# Antibody contacts with an Acidimicrobiales SRPBCC protein

The target is an SRPBCC domain-containing protein from an Acidimicrobiales bacterium, and the sequence shown may be one domain of it. The site is formed mainly by helices and loops, and mixes aromatic, aliphatic and charged side chains.

Target sequence: MFDHPPVRTFRIFVDRINEWWDQRLHPEARTVLEAAPGGDFKQLWSSGGAFLATVAQVDAPYRLRLVGPLAIARPAHSVVEITFEPTPDGQGTVLVLHHECIGAVSPDTGATYERSWQDLIGRAFADRLRAG

Starting antibody Fv: VH: EVQLVESGGGLVQPGGSLRLSCAASGFTYNNSWTNWVRQAPGKGLEWVANINDDGSDIYYVDSVRGRFTISRDNAKNSLYLQMNSLRAEDTAVYYCARTSTGGFLGPNFNLAYWGQGTLVTVSS VL: DIQMTQSPSTLSASVGDRVTITCRASQSIFHFLAWYQQKPRKAPKLLIYKASTLQSGVPSRFSGSGSGTEFTLTISSLQPDDFATYYCQQVFEVPYTFGGGTKVEIK

Predicted complex (target, then binder):
Amino acid sequence: MFDHPPVRTFRIFVDRINEWWDQRLHPEARTVLEAAPGGDFKQLWSSGGAFLATVAQVDAPYRLRLVGPLAIARPAHSVVEITFEPTPDGQGTVLVLHHECIGAVSPDTGATYERSWQDLIGRAFADRLRAG
Amino acid sequence: EVQLVESGGGLVQPGGSLRLSCAASGFTYNNSWTNWVRQAPGKGLEWVANINDDGSDIYYVDSVRGRFTISRDNAKNSLYLQMNSLRAEDTAVYYCARTSTGGFLGPNFNLAYWGQGTLVTVSS
Amino acid sequence: DIQMTQSPSTLSASVGDRVTITCRASQSIFHFLAWYQQKPRKAPKLLIYKASTLQSGVPSRFSGSGSGTEFTLTISSLQPDDFATYYCQQVFEVPYTFGGGTKVEIK
Repeated sequence: MFDHPPVRTFRIFVDRINEWWDQRLHPEARTVLEAAPGGDFKQLWSSGGAFLATVAQVDAPYRLRLVGPLAIARPAHSVVEITFEPTPDGQGTVLVLHHECIGAVSPDTGATYERSWQDLIGRAFADRLRAG
Repeated sequence: EVQLVESGGGLVQPGGSLRLSCAASGFTYNNSWTNWVRQAPGKGLEWVANINDDGSDIYYVDSVRGRFTISRDNAKNSLYLQMNSLRAEDTAVYYCARTSTGGFLGPNFNLAYWGQGTLVTVSS
Repeated sequence: DIQMTQSPSTLSASVGDRVTITCRASQSIFHFLAWYQQKPRKAPKLLIYKASTLQSGVPSRFSGSGSGTEFTLTISSLQPDDFATYYCQQVFEVPYTFGGGTKVEIK
């Protein structure tokens, strides 16, 4: 739960993603998210990059759906559904993230994803949003 | 518990060579990076090099590129720094340092775990 | 290469003082900044990452702020254990350069 309305929460999530997304595949990686249908979610660096997902649906400022491999080096496919639900007074946001993955996954995959999302959303994004 | 122990430091003449080792334990190899950081006596910290867990990507600071080689032997849980053509300015305590275990998208590159360091002295 | 400039280089303070250390980057590093504490003949210890996130086990009197090019480490009430040298490091792009350090000494 965050102390900003969905419009601001969504804009910082999307427009400032490179400022808070701190899990990087490469020491030079920059994170890019083009929040439009068919837009890229990827990391880029001087010698290359990694595709993470395509934006399958965006209903700004309330919903973002990503589909793709998330740079997993095994044959796997994910859907990540993120909703920015207003609190009853409209001054806050409940961010709900649902991640489904199929394919060549290990018994530890769910716990690894949960830890990663907790660090990215619960710490990195939360701290960036609080800083304004 | 992650532990890192450096060894192989000592006295060497300019132009000489040394091989530093970093013995690592208490973690699973998974999308993390291990680094060498040095500190000249009475001076600040200088990042030197890093390598990812499978050895496929390696970076060096310019002042050591071509002279130092970072490598690893995961079967022995060991990281190495081969230092050739040593100069007086390479005199430092050399630390082995490691990022936290990365998520499915890699680490945050902050140095969460450090060894206690090994002293390299380059002197006539 | 991104240059990291710390100030002051040395700071004298008493137990209970509020201490502020500044770090400036030569270009934007957004929030990709870490703070380390180092005591004599010891390895550095990570205090803060992502400019403002406290590492597990670090006392709450430590805090970090800033983004872009200007960053601050604050110790709200200095304790005897806090007399040490503090370094910032950018982790935005290699080489991951450190600031020159700030030595916090007893006044």

All structures and binding outcomes described here come from computation, not measurement. Numbering is sequential along each chain, rather than following an antibody convention. Binder residues are labelled heavy-chain or light-chain, and all others belong to the target. Each trial is compared with the template, the best design so far. The starting design has no reliable modelled pose.

## CDR-L1 and CDR-H2

Introduced into the starting design, light-chain His31Lys is predicted to be neutral for binding. The CDR-L1 lysine rests against Asp127, a plausible partner for a positive side chain, but this brings no evident advantage and the histidine stays.

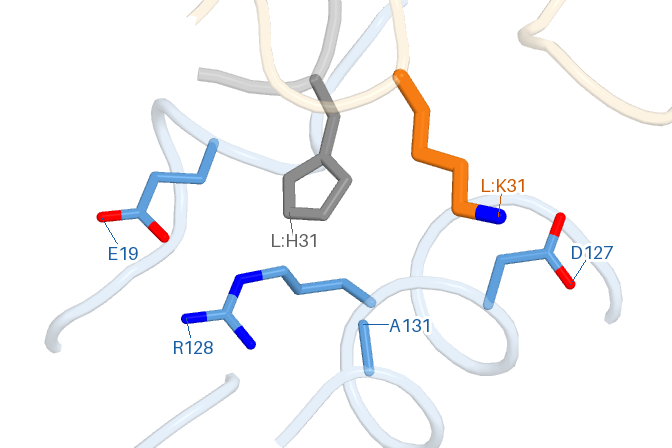
Light-chain His31Lys near target Glu19, Asp127, Arg128 and Ala131, with the old side chain gray, the new one orange and target residues blue. Each close-up shows one of several predicted models, with close polar atoms joined by dashes; some don't hold up in repeat predictions, and the text doesn't count them.

Under heavy-chain Asn50Lys, predicted affinity moves downward. The substitution puts a long, charged side chain in CDR-H2, but neither version docks convincingly, so contacts cannot explain the loss. Asparagine is retained.

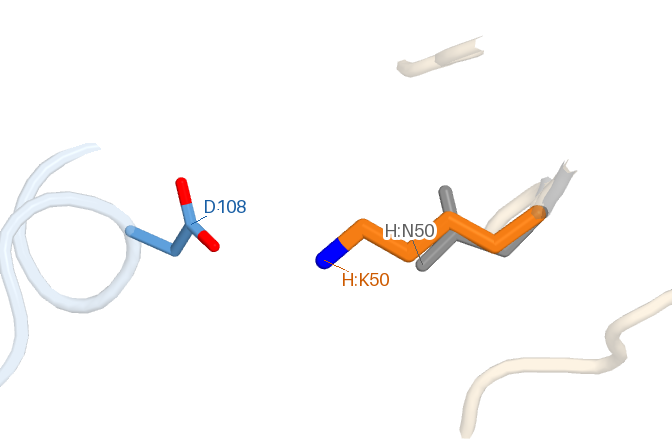
Heavy-chain Asn50Lys near target Asp108, with the old binder laid onto the new pose.

## CDR-H3 and the light-chain loops

Checked in silico, heavy-chain Pro107Phe looks like an upgrade. A defined pose appears, in which this CDR-H3 residue packs against Leu25 and forms a main-chain hydrogen bond with Arg24. Unlike proline, phenylalanine has a backbone NH and leaves the loop freer to adjust, which may help it pair with the target's loop. This design becomes the template.

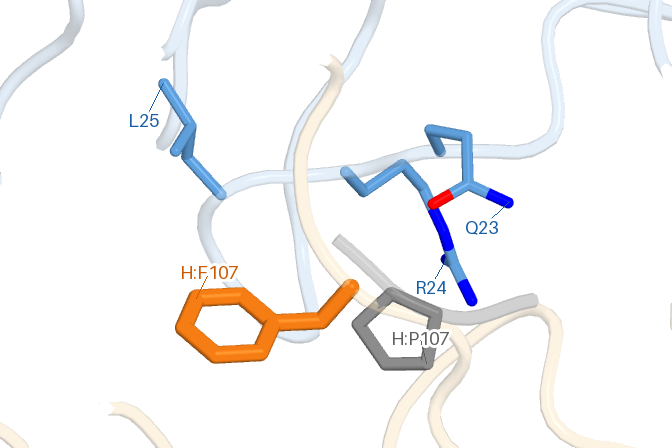
Heavy-chain Pro107Phe beside target Gln23, Arg24 and Leu25.

In the computational screen, light-chain Phe30Tyr is predicted to weaken binding. The CDR-L1 phenylalanine packs against Glu19, which tyrosine only grazes. Elsewhere, heavy-chain Phe104 loses Ala71 and Ile72, and heavy-chain Phe107 loses Leu25. New contacts, including a hydrogen bond from the heavy-chain Phe104 backbone to Ser116, apparently fail to compensate. The template is unchanged.

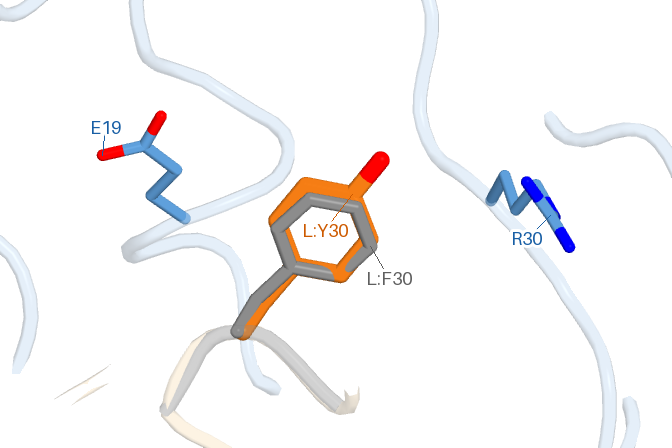
Light-chain Phe30Tyr near target Glu19 and Arg30, with the old binder laid onto the new pose.

Introduced into the template, heavy-chain Gly106Pro is a large predicted setback. The glycine only brushes Gln23, Arg24, Leu25 and Ala71, yet replacing it leaves no reliable pose. The loop may need a backbone shape or a close approach that only a very small, flexible residue allows. Glycine stays.

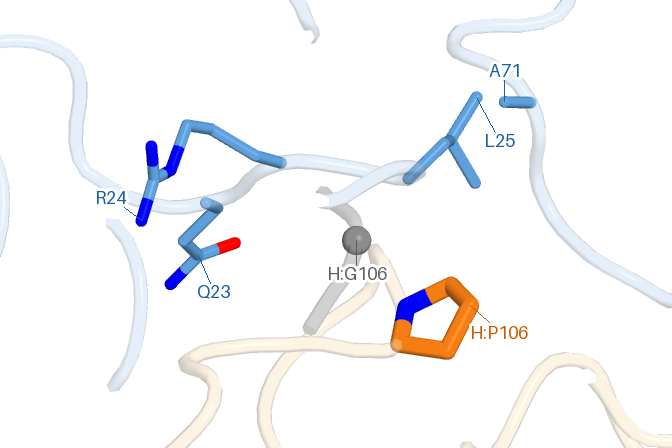
Heavy-chain Gly106Pro with target Gln23, Arg24, Leu25 and Ala71.

Under heavy-chain Leu105Lys, computed affinity falls sharply. Leucine lies against Trp21, Gln23 and Trp117, whereas the lysine variant has no settled pose. The likely cost is that of burying a charge in a largely nonpolar pocket, and the substitution is discarded.

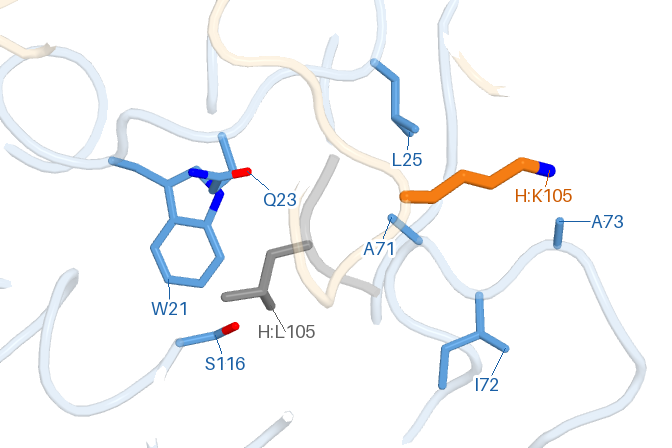
Heavy-chain Leu105Lys laid onto the earlier design's pose, with target Trp21, Gln23, Leu25, Ala71, Ile72, Ala73 and Ser116.

Checked in silico, heavy-chain Gly103Leu looks like a downgrade. Glycine makes only glancing contact with Ala71, and with leucine the pose becomes uncertain. Added bulk or reduced flexibility may disturb the loop, so this glycine also stays.

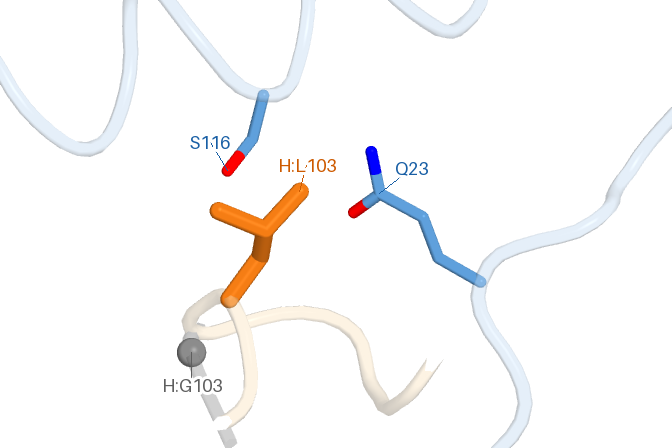
Heavy-chain Gly103Leu near target Gln23 and Ser116.

In the screen, heavy-chain Leu105Phe/light-chain Ser52Lys is predicted to strengthen binding. The phenylalanine keeps leucine's partners and also reaches Leu70, Tyr113, Ser116 and Leu120. Its backbone hydrogen-bonds to Gln23, as do those of heavy-chain Gly102 and Phe104, and the latter shifts from Leu70 and His99 toward Thr112. In CDR-L2, serine's faint contacts with Arg123 and Asp127 give way to a lysine with no consistent partner. Fuller packing of the pocket is a plausible explanation, although the trial cannot separate the two substitutions. Both enter the template.

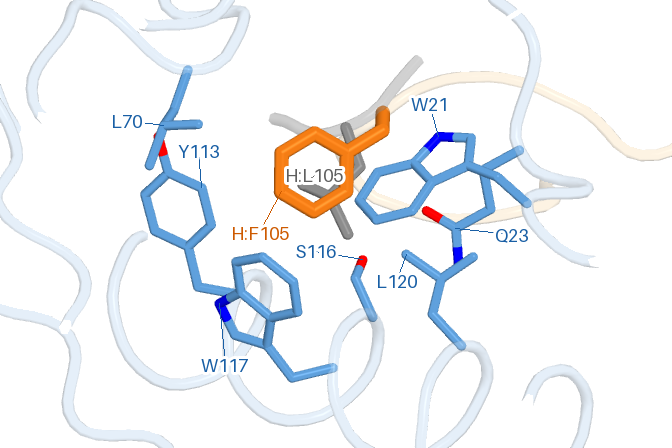
Heavy-chain Leu105Phe among target Trp21, Gln23, Leu70, Tyr113, Ser116, Trp117 and Leu120.

Introduced together, heavy-chain Phe105Leu/Gly106Asp are a major setback for predicted binding. The ring's extensive packing and the glycine's light contacts give way to an unreliable pose. Leucine supported a pose earlier, which casts suspicion on aspartate in the glycine's place, but neither substitution is tested alone on this template. Neither is kept.

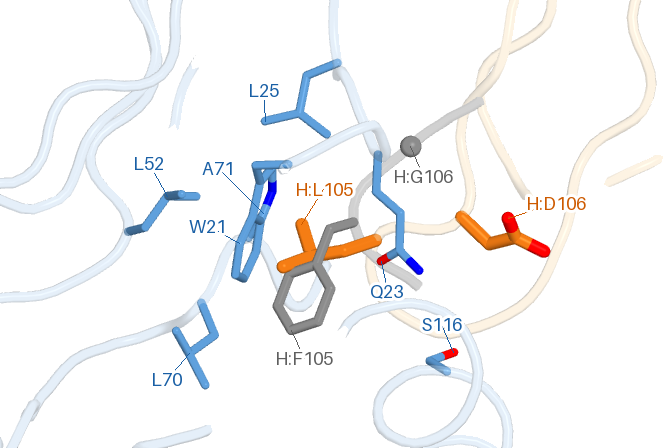
Heavy-chain Phe105Leu/Gly106Asp with target Trp21, Gln23, Leu25, Leu52, Leu70, Ala71 and Ser116.

Under light-chain Phe30Tyr, now on the newer template, predicted affinity hardly moves. Packing against Glu19 again loosens, light-chain His31 loses Asp22, and heavy-chain Gly102 loses its bond to Gln23. The contacts do not explain why these losses cost so little here. The added hydroxyl helps in neither background, and phenylalanine remains.

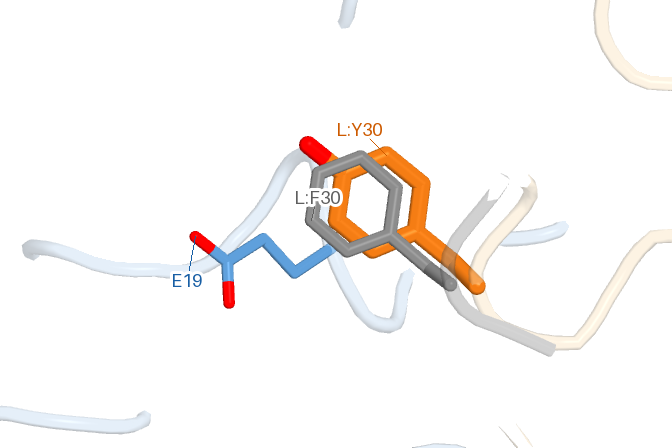
Light-chain Phe30Tyr beside target Glu19.

Checked in silico, heavy-chain Phe105Ile looks like a severe downgrade. Isoleucine packs against Trp21 and Leu52 but gives up the rest of the ring's contacts. Heavy-chain Phe104 moves onto Ser116 and Trp117, and the backbone bonds from heavy-chain positions 102, 104 and 105 to Gln23 disappear. Hydrophobicity alone thus seems insufficient: a smaller side chain that branches next to the backbone probably fits this pocket poorly. Phenylalanine is retained.

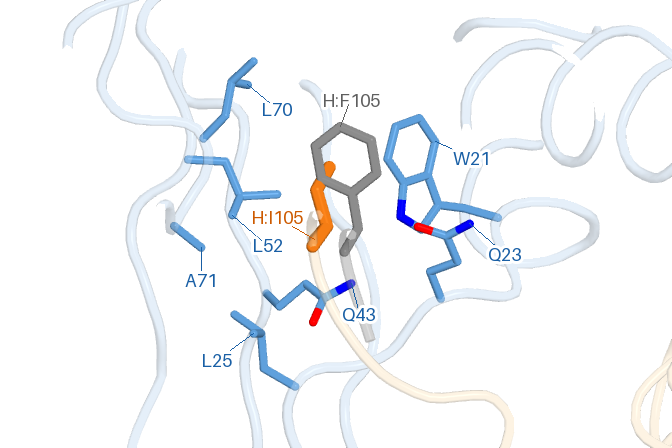
Heavy-chain Phe105Ile with target Trp21, Gln23, Leu25, Gln43, Leu52, Leu70 and Ala71.

## The surfaces around the pocket

In the screen, heavy-chain Tyr59Met is predicted to strengthen binding. The CDR-H2 tyrosine hydrogen-bonds to His26 and packs against His26 and Pro27. Methionine gives up the bond but keeps the packing and extends it to Glu28. A flexible side chain may follow this loop more closely than a rigid ring, and methionine joins the template.

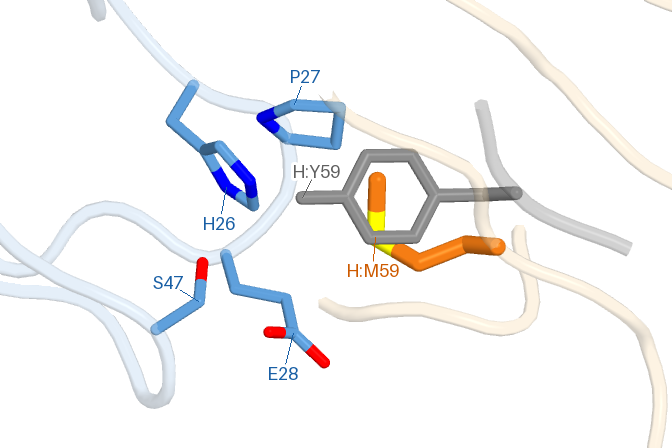
Heavy-chain Tyr59Met with target His26, Pro27, Glu28 and Ser47.

Introduced into this template, light-chain Lys52Asp is predicted to be a neutral change. Lysine lies near the like-charged Arg130, while aspartate forms a salt bridge with Arg123 but approaches Asp127. On a surface of mixed charge, attraction and repulsion may roughly cancel. Lysine stays.

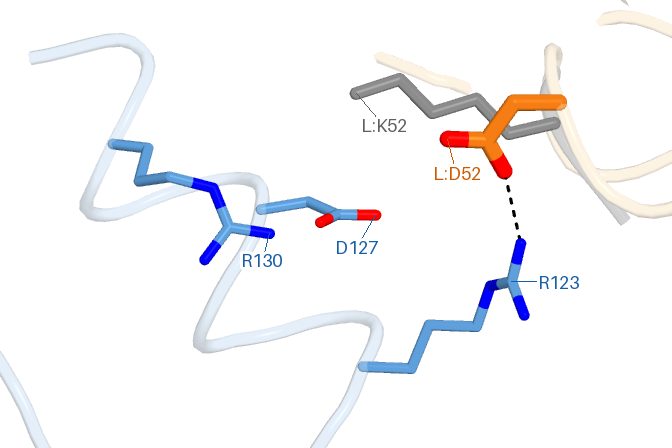
Light-chain Lys52Asp near target Arg123, Asp127 and Arg130.

Under heavy-chain Phe104Ile, predicted affinity moves upward. Isoleucine keeps the packing against Thr112 and Tyr113 and the backbone bond to Ser116, while giving up Ala71, Ile72, Thr109 and the bond to Gln23. Heavy-chain Phe105 now reaches Ala71, and light-chain His31 reaches Ala124. The smaller residue may let its neighbour settle more fully into the pocket, and it is carried forward.

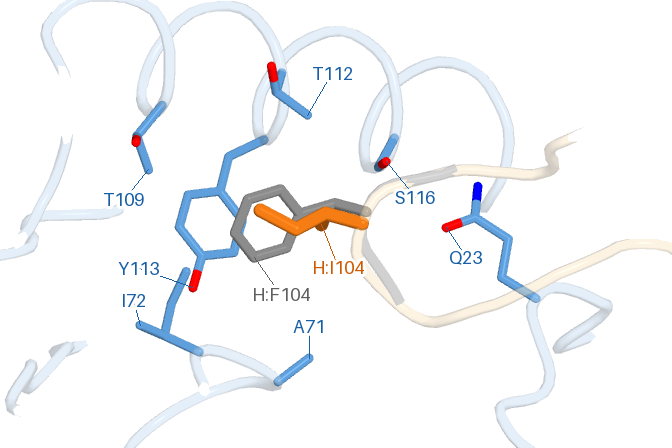
Heavy-chain Phe104Ile with target Gln23, Ala71, Ile72, Thr109, Thr112, Tyr113 and Ser116.

## The assembled interface

The best design combines heavy-chain Tyr59Met/Phe104Ile/Leu105Phe/Pro107Phe with light-chain Ser52Lys. It is predicted to bind far better than the starting design, and its interface is modelled with confidence.

Final sequence: VH: EVQLVESGGGLVQPGGSLRLSCAASGFTYNNSWTNWVRQAPGKGLEWVANINDDGSDIMYVDSVRGRFTISRDNAKNSLYLQMNSLRAEDTAVYYCARTSTGGIFGFNFNLAYWGQGTLVTVSS VL: DIQMTQSPSTLSASVGDRVTITCRASQSIFHFLAWYQQKPRKAPKLLIYKAKTLQSGVPSRFSGSGSGTEFTLTISSLQPDDFATYYCQQVFEVPYTFGGGTKVEIK

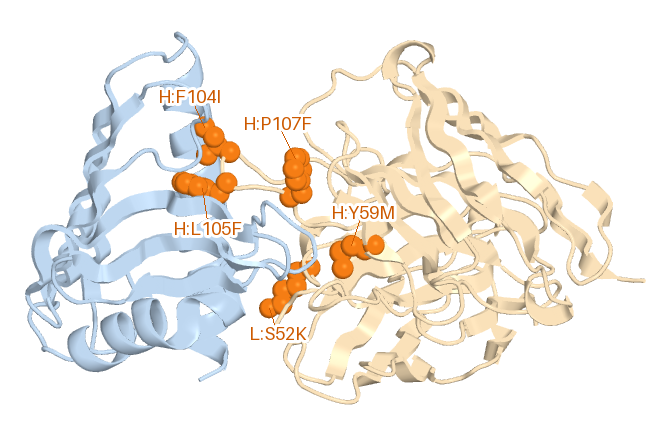
The whole final complex, with the target pale blue, the binder pale orange and side chains that differ from the start as orange spheres.

The predictions favor a binder centred on CDR-H3, with phenylalanine at heavy-chain 105 filling the pocket lined by Trp21, Leu70, Tyr113, Trp117 and Leu120. Beside it, heavy-chain 104 does better with a compact hydrophobic residue against Thr112 and Tyr113. Phenylalanine is preferred to proline at heavy-chain 107, whose backbone pairs with Arg24, and glycine is favored at heavy-chain 103 and 106.

The target loop from Asp22 to Glu28 supports much of the remaining interface. It favors flexible packing from methionine at heavy-chain 59, and in the model it also receives aromatic contacts from heavy-chain Trp33 and Phe109 and light-chain Phe32 and Tyr96. Heavy-chain Asp57 and light-chain His31 add hydrogen bonds to His26 and Asp22, respectively. Light-chain Lys50 forms a salt bridge with Asp119, while light-chain 52 accepts either charge.

The predictions argue against lysine or isoleucine at heavy-chain 105, replacing the glycines at 103 and 106 with bulky or rigid residues, and lysine at heavy-chain 50. Tyrosine at light-chain 30 offers no computed gain. Overall, they favor a well-filled pocket and a loop free to make backbone hydrogen bonds over added charge at the periphery.